# Nanobody recognition of a mixed aromatic and basic surface on TetD

The target is the Transposon Tn10 TetD protein, and the binder is a nanobody, a single antibody domain that makes its contacts largely through three loops, CDR1 to CDR3. The site poses a mixed chemical problem. Its helices offer tyrosine rings, small alanines, a glutamine and two arginines, while a neighboring loop adds a serine, a methionine and a proline. A binder therefore has to cover greasy surface and also answer positive charge, within a small area. Every structure and every effect on binding described here was computed by a structure prediction model; none was measured at the bench, so whether any of these designs really binds is unknown.

Target sequence: MDWIERLNEAIRYIEENLTGEIEYEKLGQIACCSAYHFQRMFAYIASMPLSEYIRKRKMSLAAVDLQGNDAKIIDVAAKYGYASPTAFNRAFQSVHGVNPSSVKSEGIAIKSFPPITIKITVKDLLIKVK

Starting nanobody: DVQLVESGGGLVQPGGSLRLSCAYSGSTFGIYAMDWYRQAPGKERELVAGITASDDPSADSTNYADSVKGRFTISRDSAKNTVYLQMNSLKPEDTAVYYCNAQRMYRGRSYDYWGQGTQVTVSS

The predicted pose of the binder on its target:
């Protein structure tokens, strides 16, 4: 199996679990490395730390959910694993530049961050991995 | 732009314990990993322990050199911007200068930052 295919499979696992619990040991198992090494390798390849990628993905989906007629901010926060509306609001503002209530009531344009697919060479990975 | 300050080193007897601290400050946005390294006189600097260090504590994963597994524990307190190395069952072979390292992603590039180091001496 191509290691690029393993990395993309780990990203699919992330995408499938944005509303659930992402188990970092599972990411390592999929990628055939430790969770520690997976997160280091992901940061190099994606040019973004894994936690930032996950946050951006969750907030992009949350923005779509808030545009729904029946969405409540507290329910959307809980859906994406935020224990408090304060933490959710902070994450949402850091990604979108506006608060969640503005998206719900005002239809403000939302910056979307789509899922990634990795298409890099092994040489680039070997240069950064220790 | 990222400053690292180690503390907690000292002289300890074999079998003893020490806890090292690494306080980080400055432009800490984008830090994704923090490591402890050590360097004994006449030897190359070697990795001791590492921890992924993001704004999501549930994402923390650790890594240890074989020589310290089961004796050393790396942890962090994100509220205090501090990484710890708890060193138990210390041996003379653990004598070294211990360095804190942070890896930061900024504008698509990874940067390393190093502290000044703290001496740990294990001796009768």
């Amino acid at each position: 199996m191509d290691w690029i295919e393993r990395l993309n499979e780990a990203i699919r696992y992330i995408e499938e679990n944005l509303t659930g619990e992402i188990e970092y040991e599972k990411l390592g198992q999929i990628a055939c490395c430790s969770a520690y090494h997976f997160q280091r390798m992901f940061a190099y390849i994606a040019s973004m730390p894994l936690s930032e990628y996950i946050r951006k993905r969750k907030m992009s989906l949350a923005a779509v959910d808030l545009q729904g007629n029946d969405a409540k901010i507290i329910d959307v926060a809980a859906k994406y694993g935020y224990a408090s509306p304060t933490a959710f609001n902070r994450a949402f503002q850091s990604v979108h530049g506006v608060n969640p209530s503005s998206v719900k009531s005002e239809g403000i344009a939302i910056k979307s961050f789509p899922p990634i697919t990795i298409k890099i060479t092994v040489k680039d990975l070997l240069i950064k991995v220790k | 732009d990222v400053q690292l300050v180690e503390s907690g080193g000292g002289l300890v007897q074999p079998g003893g314990s020490l806890r090292l601290s690494c306080a980080y400050s400055g432009s800490t946005f984008g830090i994704y990993a923090m490591d402890w390294y050590r360097q004994a006189p006449g030897k190359e600097r070697e990795l001791v322990a590492g921890i992924t260090a993001s704004d999501d504590p549930s994402a923390d994963s650790t890594n240890y050199a074989d020589s310290v597994k089961g004796r050393f524990t790396i942890s962090r307190d994100s509220a205090k911007n501090t990484v710890y190395l708890q060193m138990n069952s210390l041996k003379p072979e653990d004598t070294a200068v211990y360095y804190c390292n942070a890896q930061r992603m900024y504008r698509g590039r990874s940067y390393d930052y190093w502290g000044q180091g703290t001496q740990v001496t294990v001796s009768s």

Residues are numbered sequentially along each chain, not by an antibody scheme.

In the starting model, the binder's Y32 and M105 cover the target's A43 and P49, with M105 also reaching S47 and M48. The binder's D35 forms a salt bridge with the target's R40 and a hydrogen bond to its Y36, and the binder's D55 pairs with the target's R55. Between these, the binder's T52, A59, S61 and N63 line the target's Y24, A35, Y36 and Q39. Each step below was made on the best design so far.

## CDR1 against A43, P49 and R40

The first step was Y32D, in CDR1. Computationally, the binder carrying Y32D bound far less favorably than the best design so far, so the starting design was kept. Y32 had rested its ring against the target's A43 and P49. With aspartate there, the model no longer settled on a reliable placement of the binder. A likely reason is that a small, charged side chain is a poor substitute for an aromatic ring against an alanine and a proline.

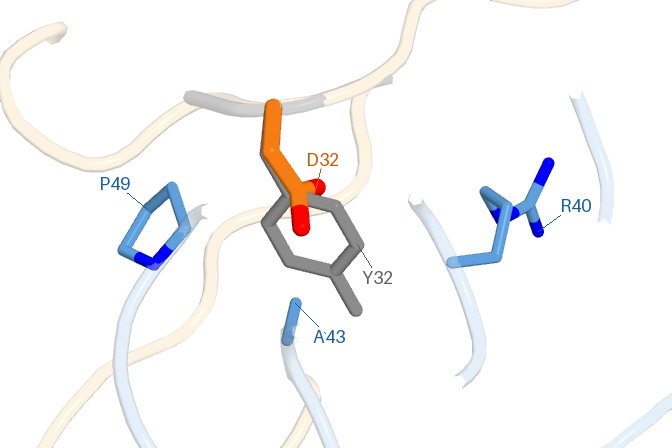
Close-up of Y32D laid onto the earlier design's pose, with the old side chain in gray, the new one in orange and the target's R40, A43 and P49 in blue. Each close-up shows one of several predicted models, with close polar atoms joined by dashes; a bond that most other predictions lack is treated as absent in the text.

The next step combined four swaps: A33G in CDR1, G50I and D55G in CDR2, and M105F in CDR3. The predicted interaction between the target and this variant suffered badly, and the starting design stayed in place. Before the change, A33 sat against the target's R40, G50 made slight contact with Y36, D55 held its salt bridge with R55, and M105 covered A43, S47, M48 and P49. Afterward no dependable interface was modelled. D55G removes a charge that had been paired with an arginine, which may have contributed, but four swaps made together cannot be told apart.

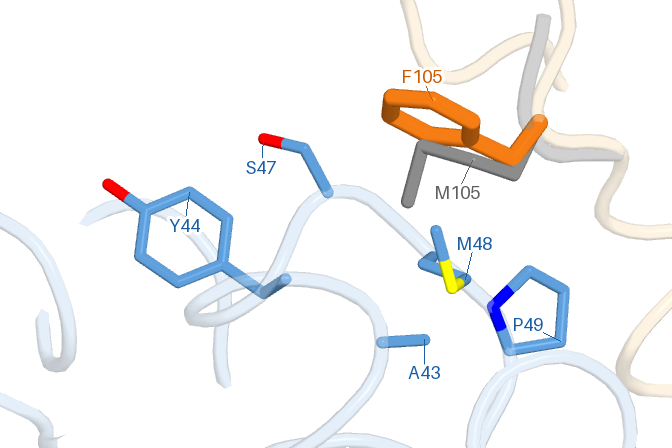
Close-up of M105F laid onto the earlier design's pose, with the target's A43, Y44, S47, M48 and P49.

A33G was then tried alone. A33G, when placed in the best design so far, left predicted binding about where it was, and it was not carried forward. The glycine kept only a slight contact with the target's R40 where the alanine had packed against it, and the modelled pose shifted somewhat. Losing one methyl group is a small change, which may be why so little followed.

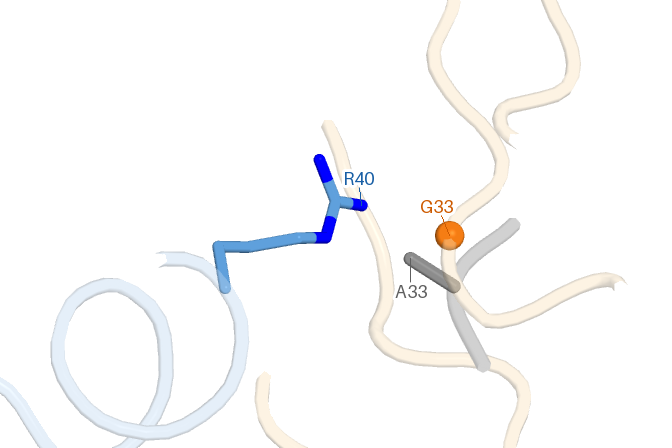
Close-up of A33G, with the target's R40.

## CDR2 and the CDR3 contact with R40

Four swaps came together next: A53L, S54I and S58A in CDR2, and Q103N in CDR3. Here is what the set did to this binder in the model: it lowered affinity by a large margin, and the starting design remained the best so far. Q103 had made a hydrogen bond to the target's R40, S54 had only brushed S51, and A53 and S58 had no steady contact with the target. The variant gave no trustworthy pose. Asparagine is shorter than glutamine, so Q103N may have weakened the reach toward R40, but nothing here separates it from the other three.

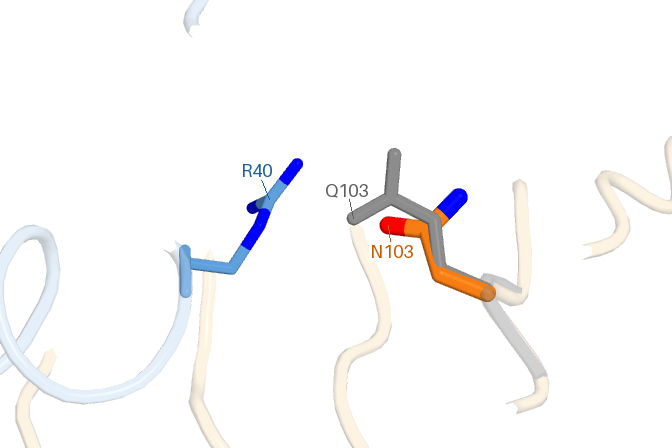
Close-up of Q103N laid onto the earlier design's pose, with the target's R40.

## Positions 35 and 52, beside Y36 and R40

The following step was D35E, in CDR1. After D35E, the predicted affinity for the target was higher, and the swap was carried forward. The kinds of contact did not change: like D35, E35 formed a hydrogen bond to the target's Y36 and a salt bridge with its R40. Glutamate carries the same charge on a slightly longer side chain, which may suit this pair of partners better, though the contact list itself does not show why the ranking rose.

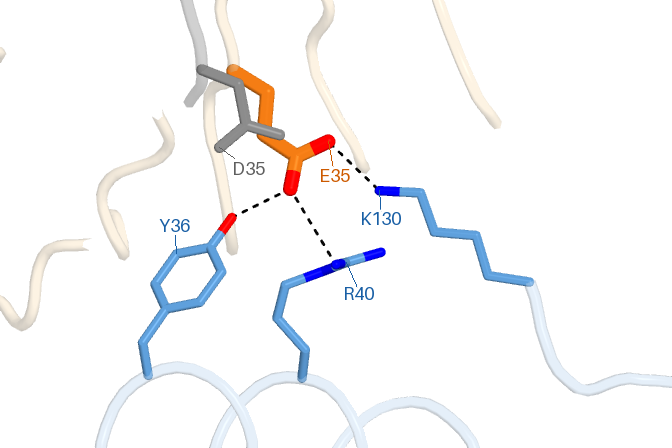
Close-up of D35E, with the target's Y36, R40 and K130.

T52V, in CDR2, was tried next on the design carrying E35. The T52V variant was predicted to engage the target about as strongly as the best design so far did, and it was set aside. In this background T52 packed against the target's Y36 and Q39 without a hydrogen bond. V52 kept both contacts and added R40. Elsewhere, the binder's M105 gained contact with M48 while its A59 lost contact with Y24. Valine and threonine are similar in size, which fits the small net effect.

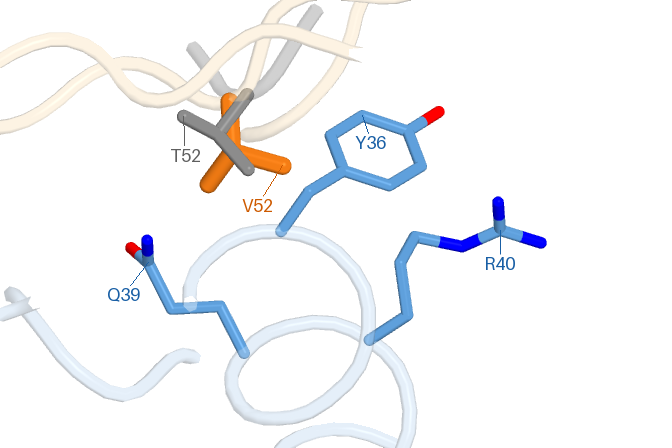
Close-up of T52V, with the target's Y36, Q39 and R40.

## From R55 across to P49

Another set of four followed: G50P and D55Y in CDR2, with Q103F and M105I in CDR3. Computationally, the binder carrying all four bound far less favorably than the best design so far, which was retained. The swaps touched the slight contact between G50 and the target's Y36, the D55 salt bridge with R55, the Q103 hydrogen bond to R40, and the packing of M105 on A43, S47 and P49. No reliable pose came back. D55Y and Q103F both replace polar partners of arginines with aromatic rings, a plausible source of trouble, but the share owed to each swap is unresolved.

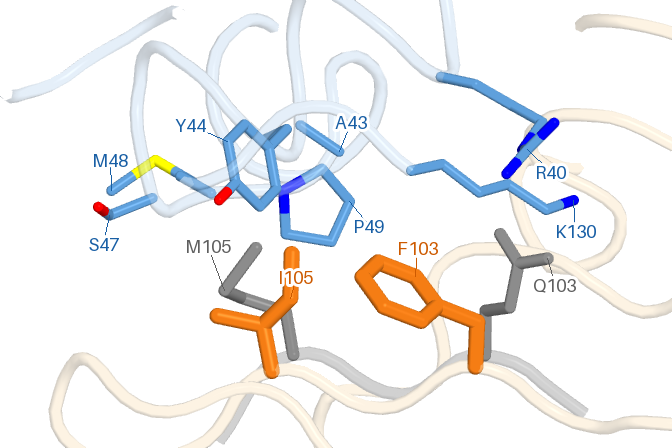
Close-up of M105I and Q103F laid onto the earlier design's pose, with the target's R40, A43, Y44, S47, M48, P49 and K130.

Position 32 came up again with Y32W. The predicted interaction between the target and the Y32W variant was essentially unaffected, and Y32 was kept. The larger ring held on to the target's A43 and P49 and spread to Q39 and R40, while the binder's M105 picked up M48. Against that, Q103 lost its hydrogen bond to R40, and the backbone of G108 lost one to S47. The gains and losses may have offset each other. Both aromatic residues were tolerated here, in contrast to the aspartate tried earlier.

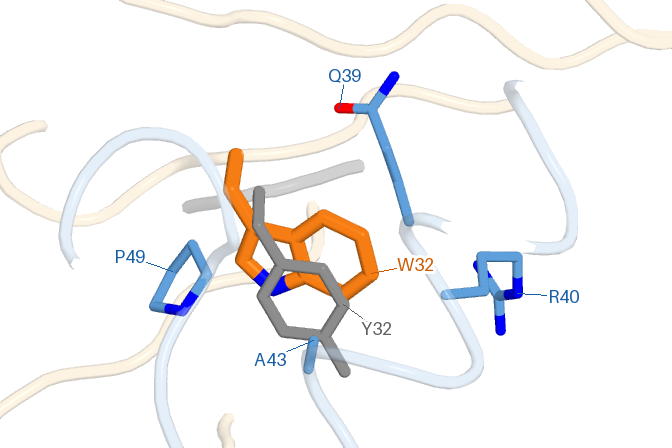
Close-up of Y32W, with the target's Q39, R40, A43 and P49.

D55W then tested the CDR2 acid by itself. D55W, when placed in the best design so far, shifted predicted binding strongly in the unfavorable direction, so D55 stayed. The aspartate had been in a salt bridge with the target's R55, and no dependable pose was modelled with tryptophan. The probable reason is that a large, uncharged ring cannot replace a negative charge facing an arginine. Because this was a single swap, it ties the loss to position 55 in a way the two earlier combinations could not.

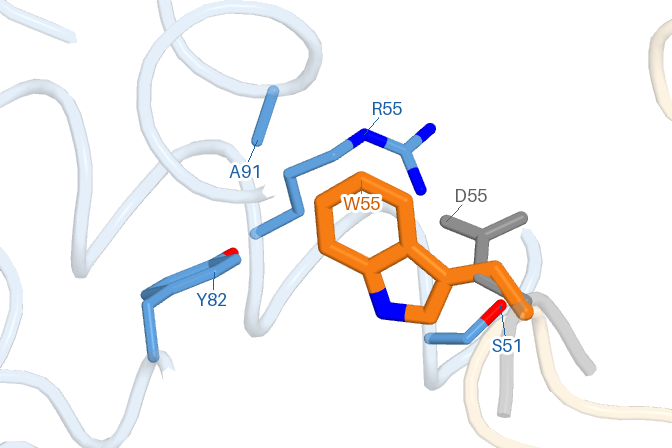
Close-up of D55W laid onto the earlier design's pose, with the target's S51, R55, Y82 and A91.

## The CDR1 and CDR2 surface around Y24 and Q39

The next step brought together A33I in CDR1, A53F and S54N in CDR2, and R107G in CDR3. Here is what the group did to this binder in the model: it raised affinity, and all four swaps were carried forward. I33 packed on the target's Y36 as well as R40, where A33 had reached only R40. N54 packed on Y24 and formed a hydrogen bond to Q39, where S54 had only grazed S51. F53 made a marginal contact with S51, and position 107 had no steady contact before or after. M105 regained M48, while A59 lost Y24 and the G108 backbone lost its hydrogen bond to S47. The bulkier I33 and the amide of N54 are reasonable candidates for the gain, but the swaps were not separated.

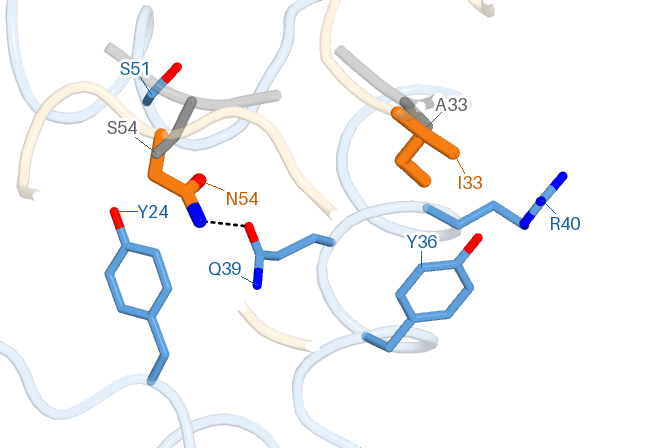
Close-up of A33I and S54N, with the target's Y24, Y36, Q39, R40 and S51.

On that design came G30L in CDR1, F53R in CDR2, and M105L and G108S in CDR3. After these four swaps, the predicted affinity for the target was lower, and none was kept. Position 30 exchanged a faint contact with the target's P49 for one with E52. R53 lost the light touch on S51, L105 no longer reached S47, and S108 touched S47 as slightly as G108 had. The binder's S110 gained Y44, but N54 lost its packing on Y24. The reduced contacts at 105 and 54 could account for the drop, though no one swap can be blamed.

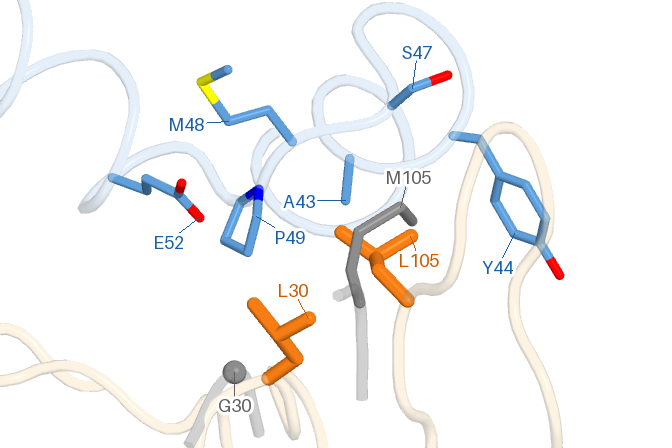
Close-up of M105L and G30L, with the target's A43, Y44, S47, M48, P49 and E52.

G108A was next, alone in CDR3. The G108A variant was predicted to engage the target about as strongly as the best design so far did, and G108 was retained. Alanine kept the same slight contact with the target's S47. The model also dropped the hydrogen bond from the binder's N54 to Q39, with no clear cost, so that bond should not be given too much weight. One added methyl group at a marginal contact would be expected to matter little.

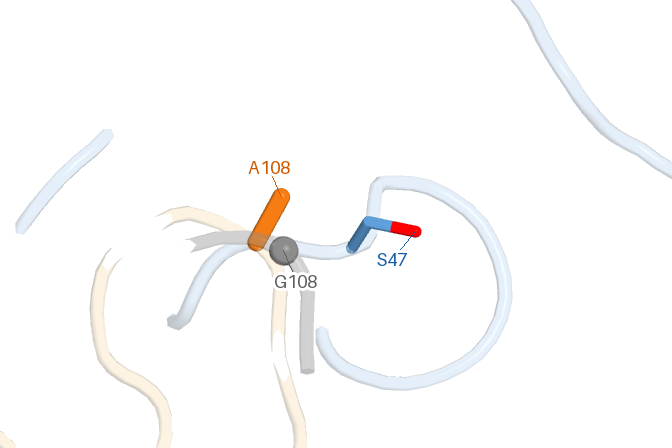
Close-up of G108A, with the target's S47.

## The middle of CDR2, and CDR3 over M48

I51R placed a positive charge in CDR2. Computationally, the binder carrying I51R bound more favorably than the best design so far, and R51 was carried forward. Both I51 and R51 made only slight contact with the target's Y36, and no other contact changed. The listed contacts therefore do not explain the improvement.

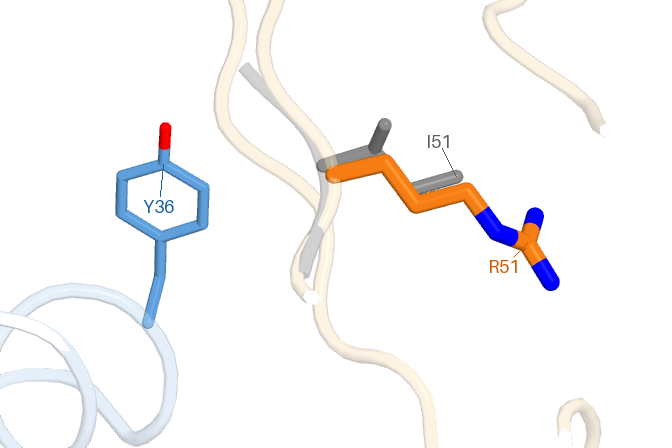
Close-up of I51R, with the target's Y36.

T52V was then repeated in this newer background. The predicted interaction between the target and the T52V variant suffered this time, and T52 was kept. T52 now packed on the target's Y36 and Q39 and also formed a hydrogen bond to Q39. V52 kept the packing but, lacking a hydroxyl group, could not keep that bond. The binder's I33 also lost Y36, N54 lost its hydrogen bond to Q39, and S61 lost A35. When T52V had made little difference earlier, there had been no T52 hydrogen bond to lose, which probably explains the contrast.

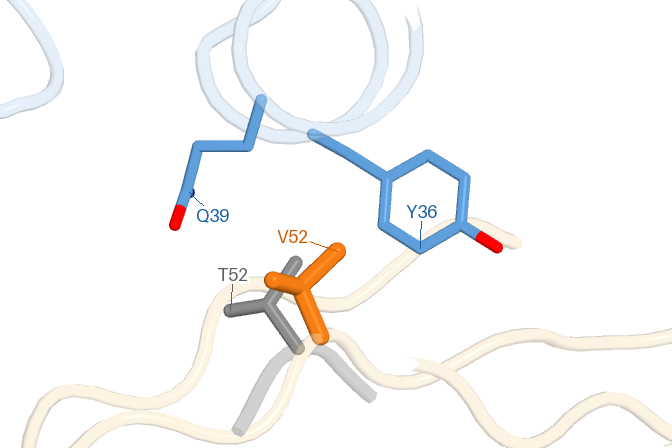
Close-up of T52V, with the target's Y36 and Q39.

M105L was finally tested on its own. M105L, when placed in the best design so far, shifted predicted binding unfavorably, and M105 stayed. Leucine contacted the same four target residues, A43, S47, M48 and P49, so the contact list does not account for the loss. Methionine's longer, unbranched side chain may simply fit this surface better.

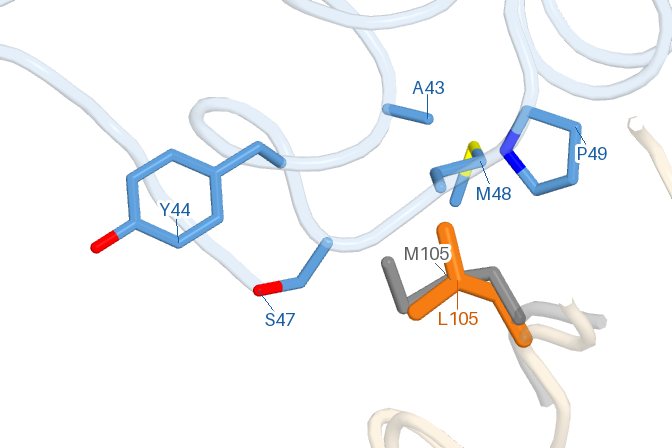
Close-up of M105L, with the target's A43, Y44, S47, M48 and P49.

## The finished interface

The best design overall carries D35E, A33I, A53F, S54N, R107G and I51R, and it was predicted to bind far better than the starting nanobody, with a confidently modelled interface.

Final nanobody: DVQLVESGGGLVQPGGSLRLSCAYSGSTFGIYIMEWYRQAPGKERELVAGRTFNDDPSADSTNYADSVKGRFTISRDSAKNTVYLQMNSLKPEDTAVYYCNAQRMYGGRSYDYWGQGTQVTVSS

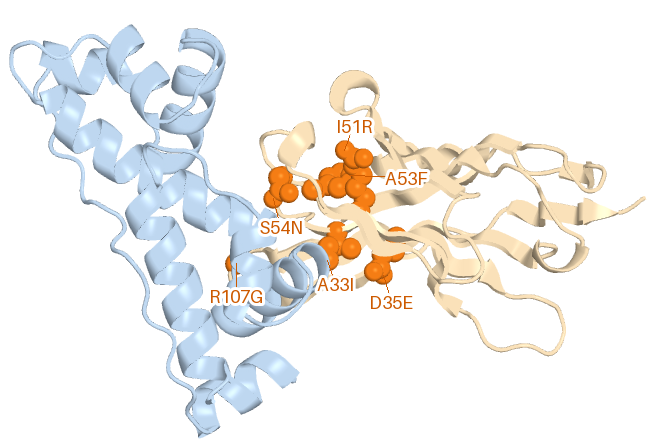
The whole final complex, with the target in pale blue, the binder in pale orange and the side chains that differ from the start shown as orange spheres.

## What this target wants from a binder

The predictions favor acids facing the target's arginines. Position 55 needs its aspartate opposite R55: tryptophan alone was computed to be very costly, and both sets that replaced this residue also failed badly. At position 35, glutamate was preferred over aspartate for meeting R40 and Y36.

They also favor an aromatic side chain at position 32 over A43 and P49, where tyrosine and tryptophan ranked alike and aspartate did poorly. At position 105, methionine is the safest choice over A43, S47, M48 and P49. Leucine was worse alone, whereas phenylalanine and isoleucine were seen only within failed sets.

Around Y36 and Q39, threonine at 52 is favored when it can hydrogen-bond to Q39. Isoleucine at 33 and asparagine at 54 came with a predicted gain, but only as part of a group; glycine at 33 was neutral alone. Arginine at 51 helped for reasons the contacts leave open, and alanine at 108 changed little.

What to avoid, by these predictions, is removing the charge at 55, putting a charge at 32, or changing several contact residues at once and then crediting or blaming any one of them.